Designing an antibody against a Macrococcus DUF2922 protein

The target is a DUF2922 domain-containing protein from Macrococcus, possibly just one domain of it: MKPVLAYYLLHTIQLHHREPLTYEQLKNLTVNPLSEIEEQHFDAEIARLKQEKLITLDSAITLTFTGEAVLQQHKADLKFNEED

The starting antibody Fv, numbered sequentially along each chain, is: VH: DVQLQESGPSLVKPSQTLSLTCSVTGDSVTSGYWSWIRKFPGNRLEYMGYVSSGGFKFYNPSLKSRISITRDTSKNQYYLDLNSVTTEDTATYYCANDGFYYWGQGTLVTVSA VL: DIVLTQSPATLSVTPGNSVSLSCRASQSVLKFLHWYQQKSHESPRLLIKAASFLLSGIPSRFSGSGSGTDFTLSINSVETEDFGMYFCQQEVGLLSTFGGGTKLEIK

Folding the sequences together gives this model.
């Protein structure tokens, strides 16, 4: 689950590059009544991403260059059209 | 406000290289990533690739041996080179920023003898 | 490649009525699907990112829903300026792909 949550978070942060999300906005988009993602799992993953210097967390969340590279690697590892 | 503008020839002969420029104002090509997209007759859109600030490049596998996307930070421009064109490369070419918030106006390039 | 299938190909509507446009992906794209409007001789205009995030400056009559493989763009009370082509785009991996479009035209 950790690689999937990290990918989801990094990608969501990148998608909102022009209108960066606050911590609470990202949490609200990620943690909701219908998701299997608990608040403590979100908080822990954000802390890990910050510790690994993949994001910065000020008034809003943005990707670092390393965070973008990790996201690109996640995208490259995704499998599409396994039968082509 | 961010503005993108494509420029280049409107007519290219088969087997030659199609070269286009995207001029950017209101943002810097040194940050984010910068894409080329084309629209064929019949309204089919194709993502061609990008260049990013981290030196990352991605090219659509269908074009990988023919395509190059580069940038010139001193001019705040980025470029598309598409080698060995055929009439099937006739399309309207767009440049777009990361997140696709801003697109150029598009430039029609016809490949014809 | 992830194939996006848009339906219907053409949708005729009288201004004031509401419509829904469909985009179906050949495999899950999570919520990383975007919607564009393109009028004749114009560039695409981004309306909605990530399935449901309405961009600033886009009229509130536009909304998006869905996740995984089935996505919908809804327009409440269509206005005359809404006629044109609508495209979906997925951005889940490195290679982005577009749907074939739905033409929204006056009935």
């Amino acid at each position: 689950m950790k690689p999937v949550l990290a990918y989801y978070l990094l990608h969501t942060i990148q998608l909102h590059h022009r209108e960066p999300l606050t911590y609470e906005q990202l949490k609200n988009l990620t943690v909701n009544p219908l998701s299997e993602i608990e608040e403590q799992h979100f908080d822990a993953e954000i802390a890990r991403l910050k510790q690994e210097k993949l994001i910065t967390l000020d008034s809003a969340i943005t990707l670092t260059f390393t965070g973008e590279a990790v996201l690109q690697q996640h995208k490259a590892d995704l499998k599409f059209n396994e039968e082509d | 406000d961010v503005q993108l503008q494509e420029s280049g020839p409107s007519l290219v002969k088969p087997s030659q290289t199609l070269s286009l420029t995207c001029s950017v104002t209101g943002d810097s090509v040194t940050s984010g990533y910068w894409s080329w997209i084309r629209k064929f007759p019949g309204n089919r859109l194709e993502y061609m690739g990008y260049v990013s600030s981290g030196g990352f490049k991605f090219y659509n596998p269908s074009l990988k041996s023919r395509i190059s996307i580069t940038r010139d930070t001193s001019k705040n421009q980025y470029y598309l080179d598409l080698n060995s064109v055929t009439t099937e490369d006739t399309a309207t070419y767009y440049c777009a920023n990361d997140g696709f918030y801003y697109w150029g106006q598009g430039t029609l390039v016809t490949v014809s003898a | 490649d992830i194939v996006l299938t848009q339906s219907p190909a053409t949708l005729s509507v009288t201004p004031g009525n509401s419509v829904s446009l469909s985009c179906r992906a050949s495999q899950s794209v999570l919520k990383f699907l975007h919607w564009y409007q393109q009028k004749s001789h114009e560039s695409p205009r981004l309306l909605i990112k990530a399935a449901s995030f309405l961009l600033s400056g886009i009229p509130s009559r536009f909304s998006g829903s869905g996740s995984g493989t089935d996505f919908t763009l809804s327009i409440n009370s269509v206005e005359t300026e809404d006629f044109g082509m609508y495209f979906c785009q997925q951005e889940v991996g490195l290679l982005s792909t577009f749907g074939g479009g739905t033409k929204l035209e006056i009935k």

All structures and binding effects described here come from computational prediction, not laboratory measurement.

The first variant is L:Phe32Met/L:Phe53Trp (L: and H: mark the antibody's light and heavy chains, and target residues have no prefix). L:Phe32 packs against Tyr7, Tyr8, His11 and Leu15, while L:Phe53 touches His16. The pair is predicted to leave the antibody far less able to bind than the starting design, which remains the reference, our best design so far. No reliable pose emerges. Flexible methionine may be a poor substitute for a ring among aromatic neighbors, but this variant cannot separate the two mutations.

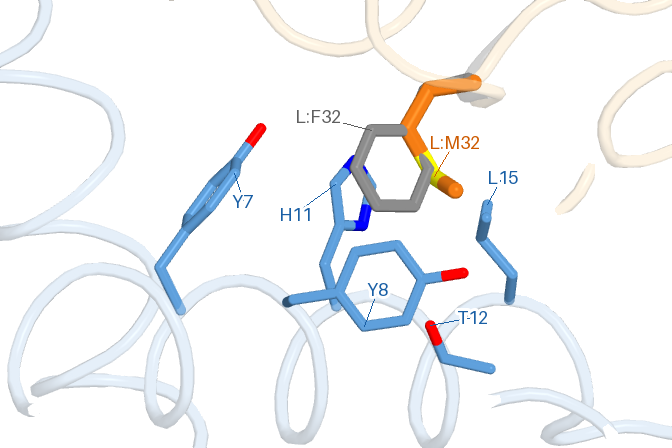
L:Phe32Met, overlaid on the reference pose near Tyr7, Tyr8, His11 and Leu15, with the old side chain gray, the new one orange and target residues blue. Only one of the repeated predictions is pictured each time, with dashes for its possible hydrogen bonds; a bond that most other predictions lack is treated as absent in the text.

L:Leu94Gly removes a CDR-L3 side chain that rests on Lys75 and Ala76. In the model, this seems to hurt binding. Glycine only grazes Lys75 and Lys79, and the pose shifts, gaining contacts at Tyr8 and Glu19 but losing packing on Phe80 and Tyr7. The leucine probably helps seat this part of the light chain.

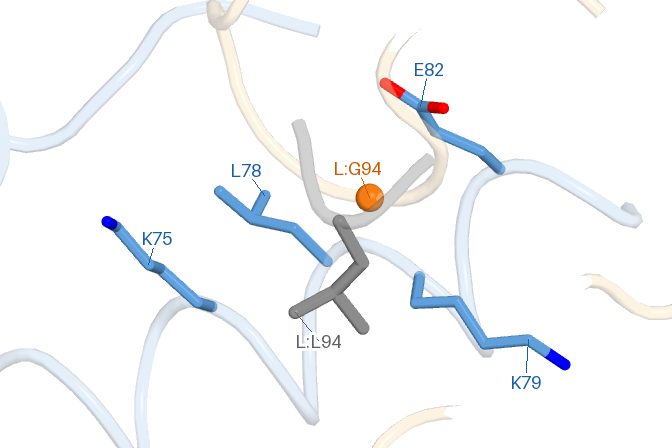
L:Leu94Gly near Lys75, Leu78 and Lys79, with the reference overlaid on the variant's pose.

Next is L:His34Ile/L:Gly93Lys. The histidine packs on Leu15, and the glycine lies at the edge of contact with Lys75, Leu78 and Phe80. Together the mutations are expected to make the antibody a much weaker binder, and it has no dependable pose. Lysine may crowd the loop and repel Lys75, or isoleucine may fit badly against Leu15.

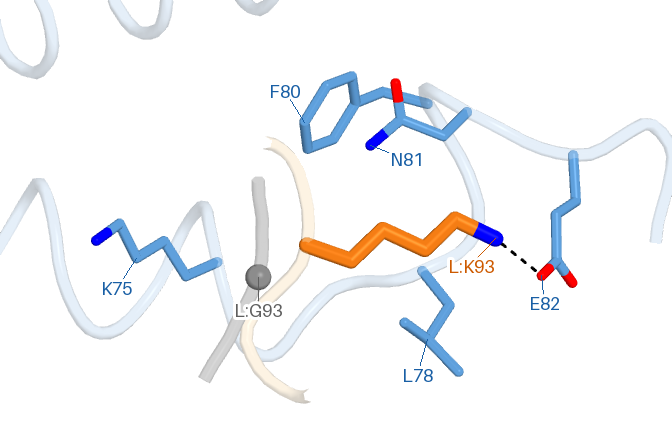
L:Gly93Lys near Lys75, Leu78 and Phe80.

L:Ser56Asp replaces a CDR-L2 serine that hydrogen bonds to Glu19. With it in place, the antibody appears to match the reference in predicted binding, and the serine stays. Aspartate puts a negative charge near that glutamate at no evident cost, perhaps because water screens the two.

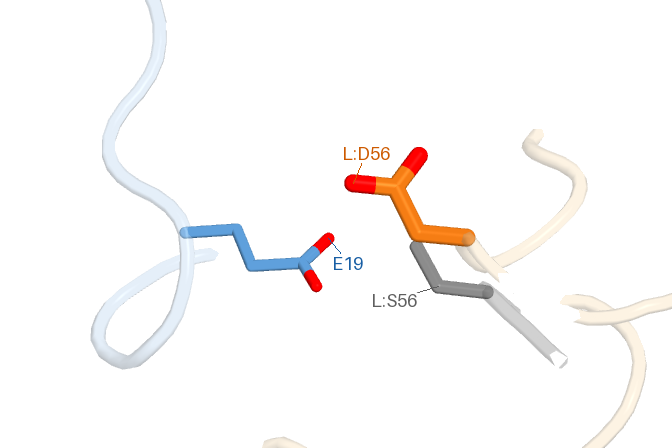
L:Ser56Asp beside Glu19.

H:Ser31Arg/H:Ser52Ala changes two little-used serines: H:Ser31 has no steady contact, and H:Ser52 just brushes Glu68. The variant is predicted to bind better and becomes the reference. Arginine forms a salt bridge with Glu68, hydrogen bonds to the Leu63 backbone, and packs on Phe65 and Glu68. H:Gly32, H:Ser53 and H:Asp98 also gain contacts, with Glu68, Phe65 and His17 respectively. A long, positive side chain suits an acid next to an aromatic ring, so arginine is the likelier contributor, though the alanine, which makes no lasting contact, is never tested separately.

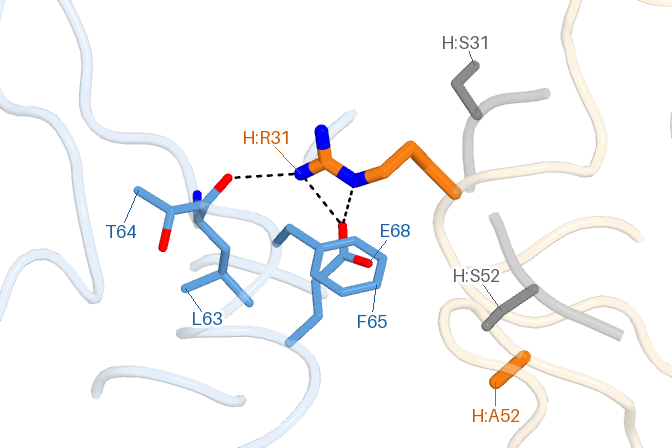
H:Ser31Arg/H:Ser52Ala with Leu63, Thr64, Phe65 and Glu68.

In L:Phe53Leu/L:Glu91Lys, the original phenylalanine packs on His16 and Leu21, while the glutamate packs on His11 and hydrogen bonds to it through its own backbone. This combination seems to hurt predicted binding badly, leaving no trustworthy pose. Leucine offers less surface than the ring, and lysine reverses a charge near Lys75. Either could be responsible.

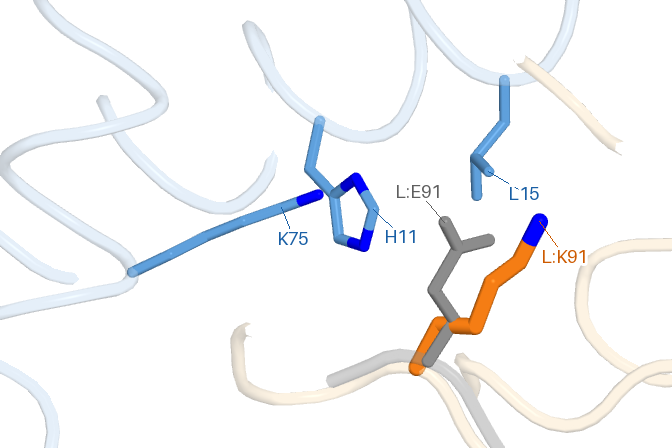
L:Glu91Lys near His11, Leu15 and Lys75, overlaid on the reference pose.

L:Leu30Ile/L:Lys31Arg makes two conservative swaps in CDR-L1, where the leucine skims Tyr7 and Tyr8 and the lysine packs on Tyr8. The computed result is a binder about as potent as the reference, so neither is kept. Isoleucine packs on Pro3 and Tyr8, while arginine only brushes Tyr8 and Leu29. The gain and loss may cancel.

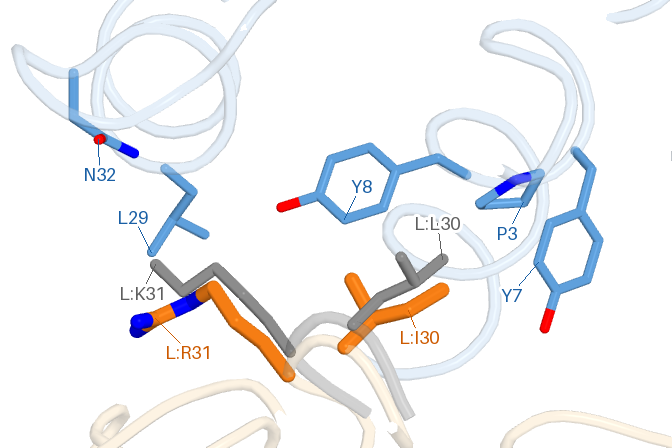
L:Leu30Ile/L:Lys31Arg near Pro3, Tyr7, Tyr8 and Leu29.

H:Asp98Tyr alters a CDR-H3 residue that packs on His17 and hydrogen bonds to it through both side chain and backbone. The variant is predicted to fall far short of the reference, and no convincing pose is found. A bulky, neutral ring probably cannot reproduce the close polar fit of aspartate.

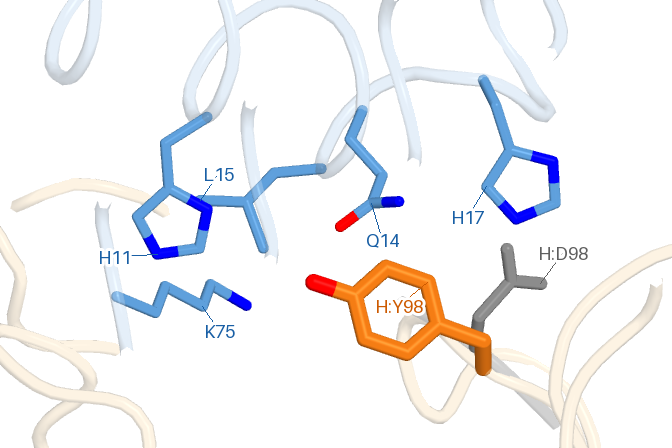
H:Asp98Tyr near His11, Gln14, Leu15 and His17, overlaid on the reference pose.

L:Leu55Lys changes a residue that hardly reaches Glu19. It is expected to leave the antibody about as able to bind, and the reference stands. Despite its opposite charge, lysine forms no salt bridge with Glu19. Elsewhere, packing on Glu19 and Leu29 is gained, while hydrogen bonds to Leu15, His17 and Glu19 are lost. A nearby charge seems to add little unless the groups actually meet.

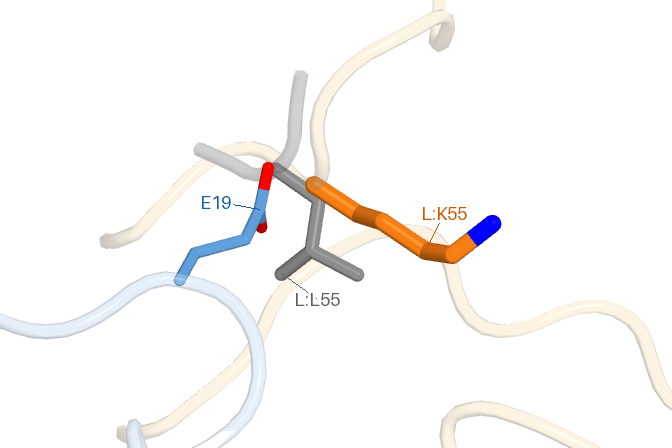
L:Leu55Lys beside Glu19.

H:Tyr50Trp enlarges a CDR-H2 residue that packs on Gln72 and hydrogen bonds to it. The modelled effect is a large loss of binding. Tryptophan keeps the packing but not the hydrogen bond, and H:Arg31 loses its bond to Leu63 and its packing on Phe65 and Glu68. The wider ring likely disturbs how the neighboring loop sits.

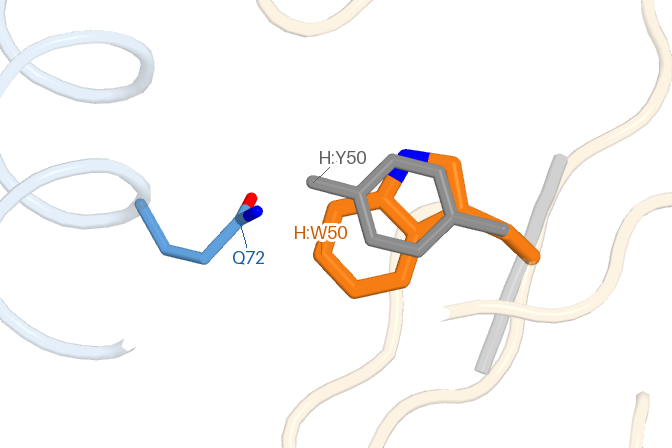
H:Tyr50Trp beside Gln72.

L:Leu94Tyr puts a ring in place of the leucine on Lys75 and Ala76. The prediction is a less potent binder. Tyrosine keeps those contacts and reaches Asn81, and L:Phe32 gains Thr12, but the light chain loses packing at Phe80, Tyr7 and Leu15. Since glycine also does worse, this position seems to need a medium-sized side chain.

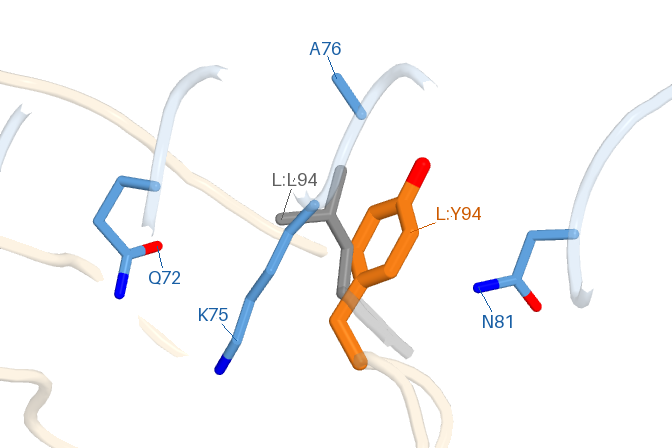
L:Leu94Tyr near Gln72, Lys75, Ala76 and Asn81.

L:Phe53Trp now comes alone, replacing the ring on His16 and Leu21. With it, the antibody is predicted to outbind the reference, and the mutation is carried forward. Tryptophan retains both contacts, extends to Gln25 and Leu29, and hydrogen bonds to Glu19. This patch appears to suit a broad ring with a hydrogen bond donor. The result also points to L:Phe32Met as the problem in the first variant, although the heavy chain has changed since then.

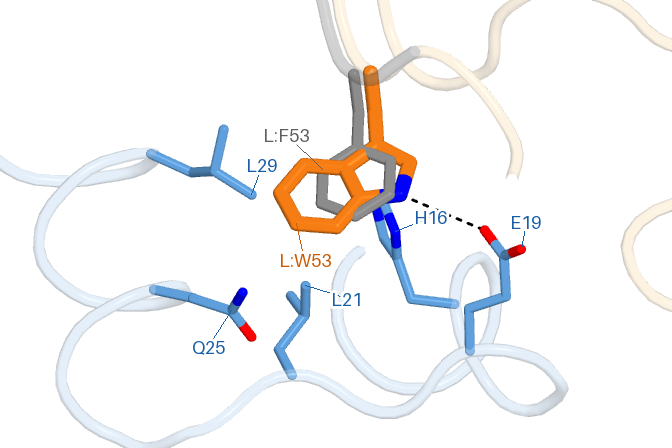
L:Phe53Trp with His16, Glu19, Leu21, Gln25 and Leu29.

L:Leu30Trp replaces a leucine that, in the current reference, packs on Pro3. The variant is expected to bind better and becomes the new reference. Tryptophan lies against Pro3, Tyr7 and Leu78 and hydrogen bonds to the backbone of Met1. It probably bridges a hydrophobic patch too wide for leucine or isoleucine to cover.

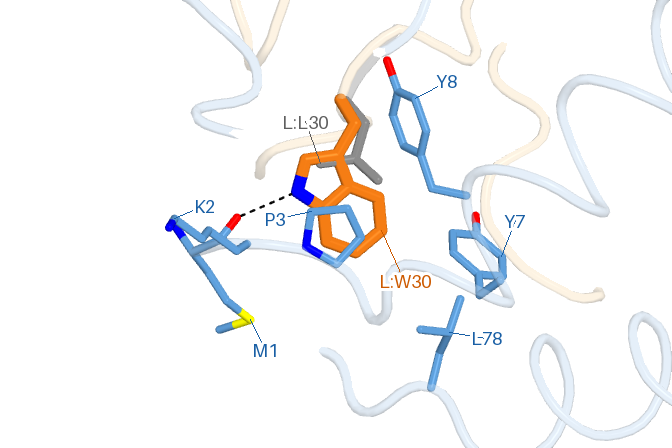
L:Leu30Trp near Met1, Pro3, Tyr7 and Leu78.

H:Thr30Phe changes a threonine at the fringe of Phe65. It seems not to matter for predicted binding and is not adopted. The new ring does pack on Phe65, but H:Arg31 and H:Ser53 already touch that residue, so more coverage may add little.

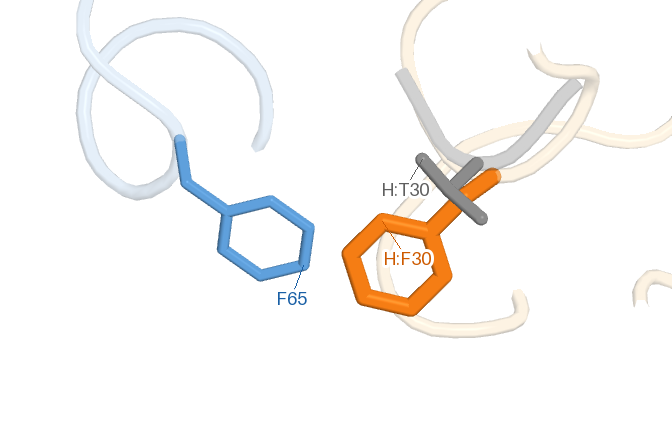
H:Thr30Phe beside Phe65.

In H:Tyr101Phe/L:Leu94Met, the original tyrosine packs on Arg18 and hydrogen bonds to the Leu15 backbone, while the leucine sits on Lys75 and Ala76. The pair is computed to bind about as well as the reference, which is retained. Both new residues preserve the packing, consistent with methionine being near leucine in size. The Leu15 bond disappears, as do bonds to Glu19 from L:Trp53 and the L:Ser56 backbone. A new salt bridge from L:Glu91 to Lys75 and packing of H:Ala52 on Gln72 may compensate.

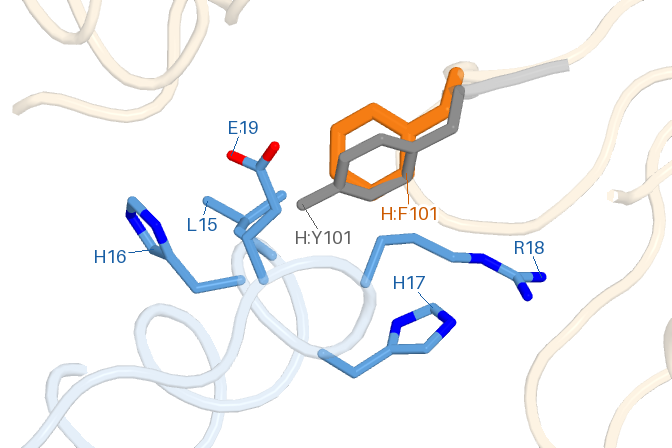
H:Tyr101Phe near Leu15, His17, Arg18 and Glu19.

The best design carries H:Ser31Arg/H:Ser52Ala/L:Leu30Trp/L:Phe53Trp and is predicted to bind far better than the starting antibody, with a confidently modelled interface. Its sequence is: VH: DVQLQESGPSLVKPSQTLSLTCSVTGDSVTRGYWSWIRKFPGNRLEYMGYVASGGFKFYNPSLKSRISITRDTSKNQYYLDLNSVTTEDTATYYCANDGFYYWGQGTLVTVSA VL: DIVLTQSPATLSVTPGNSVSLSCRASQSVWKFLHWYQQKSHESPRLLIKAASWLLSGIPSRFSGSGSGTDFTLSINSVETEDFGMYFCQQEVGLLSTFGGGTKLEIK

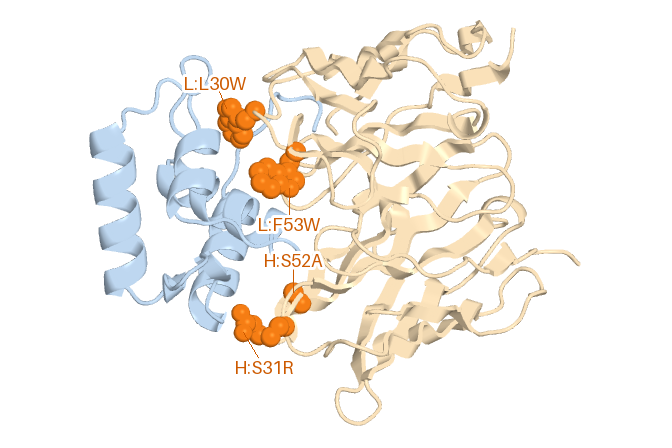
The final complex, with the target pale blue, the antibody pale orange and the mutated side chains as orange spheres.

Against this target, the predictions favor aromatic side chains over the N-terminal helix and its surroundings. L:Phe32 covers Tyr7, Tyr8, His11 and Leu15, flanked by tryptophans that both pack and hydrogen bond: L:Trp30 by Pro3 and Leu78, and L:Trp53 by His16, Glu19 and Leu21. A medium-sized hydrophobic residue such as L:Leu94 suits Lys75 and Ala76. On the heavy chain, the predictions favor precise polar partners, with H:Arg31 at Glu68, H:Tyr50 at Gln72 and H:Asp98 at His17.

They disfavor larger rings in place of H:Tyr50, H:Asp98 or L:Leu94, and glycine in place of L:Leu94. Replacing L:Phe32 or putting lysine at L:Glu91 or L:Gly93 also looks risky, though those mutations appear only in pairs. Charges at L:Leu55 or L:Ser56 and extra packing on Phe65 make little predicted difference.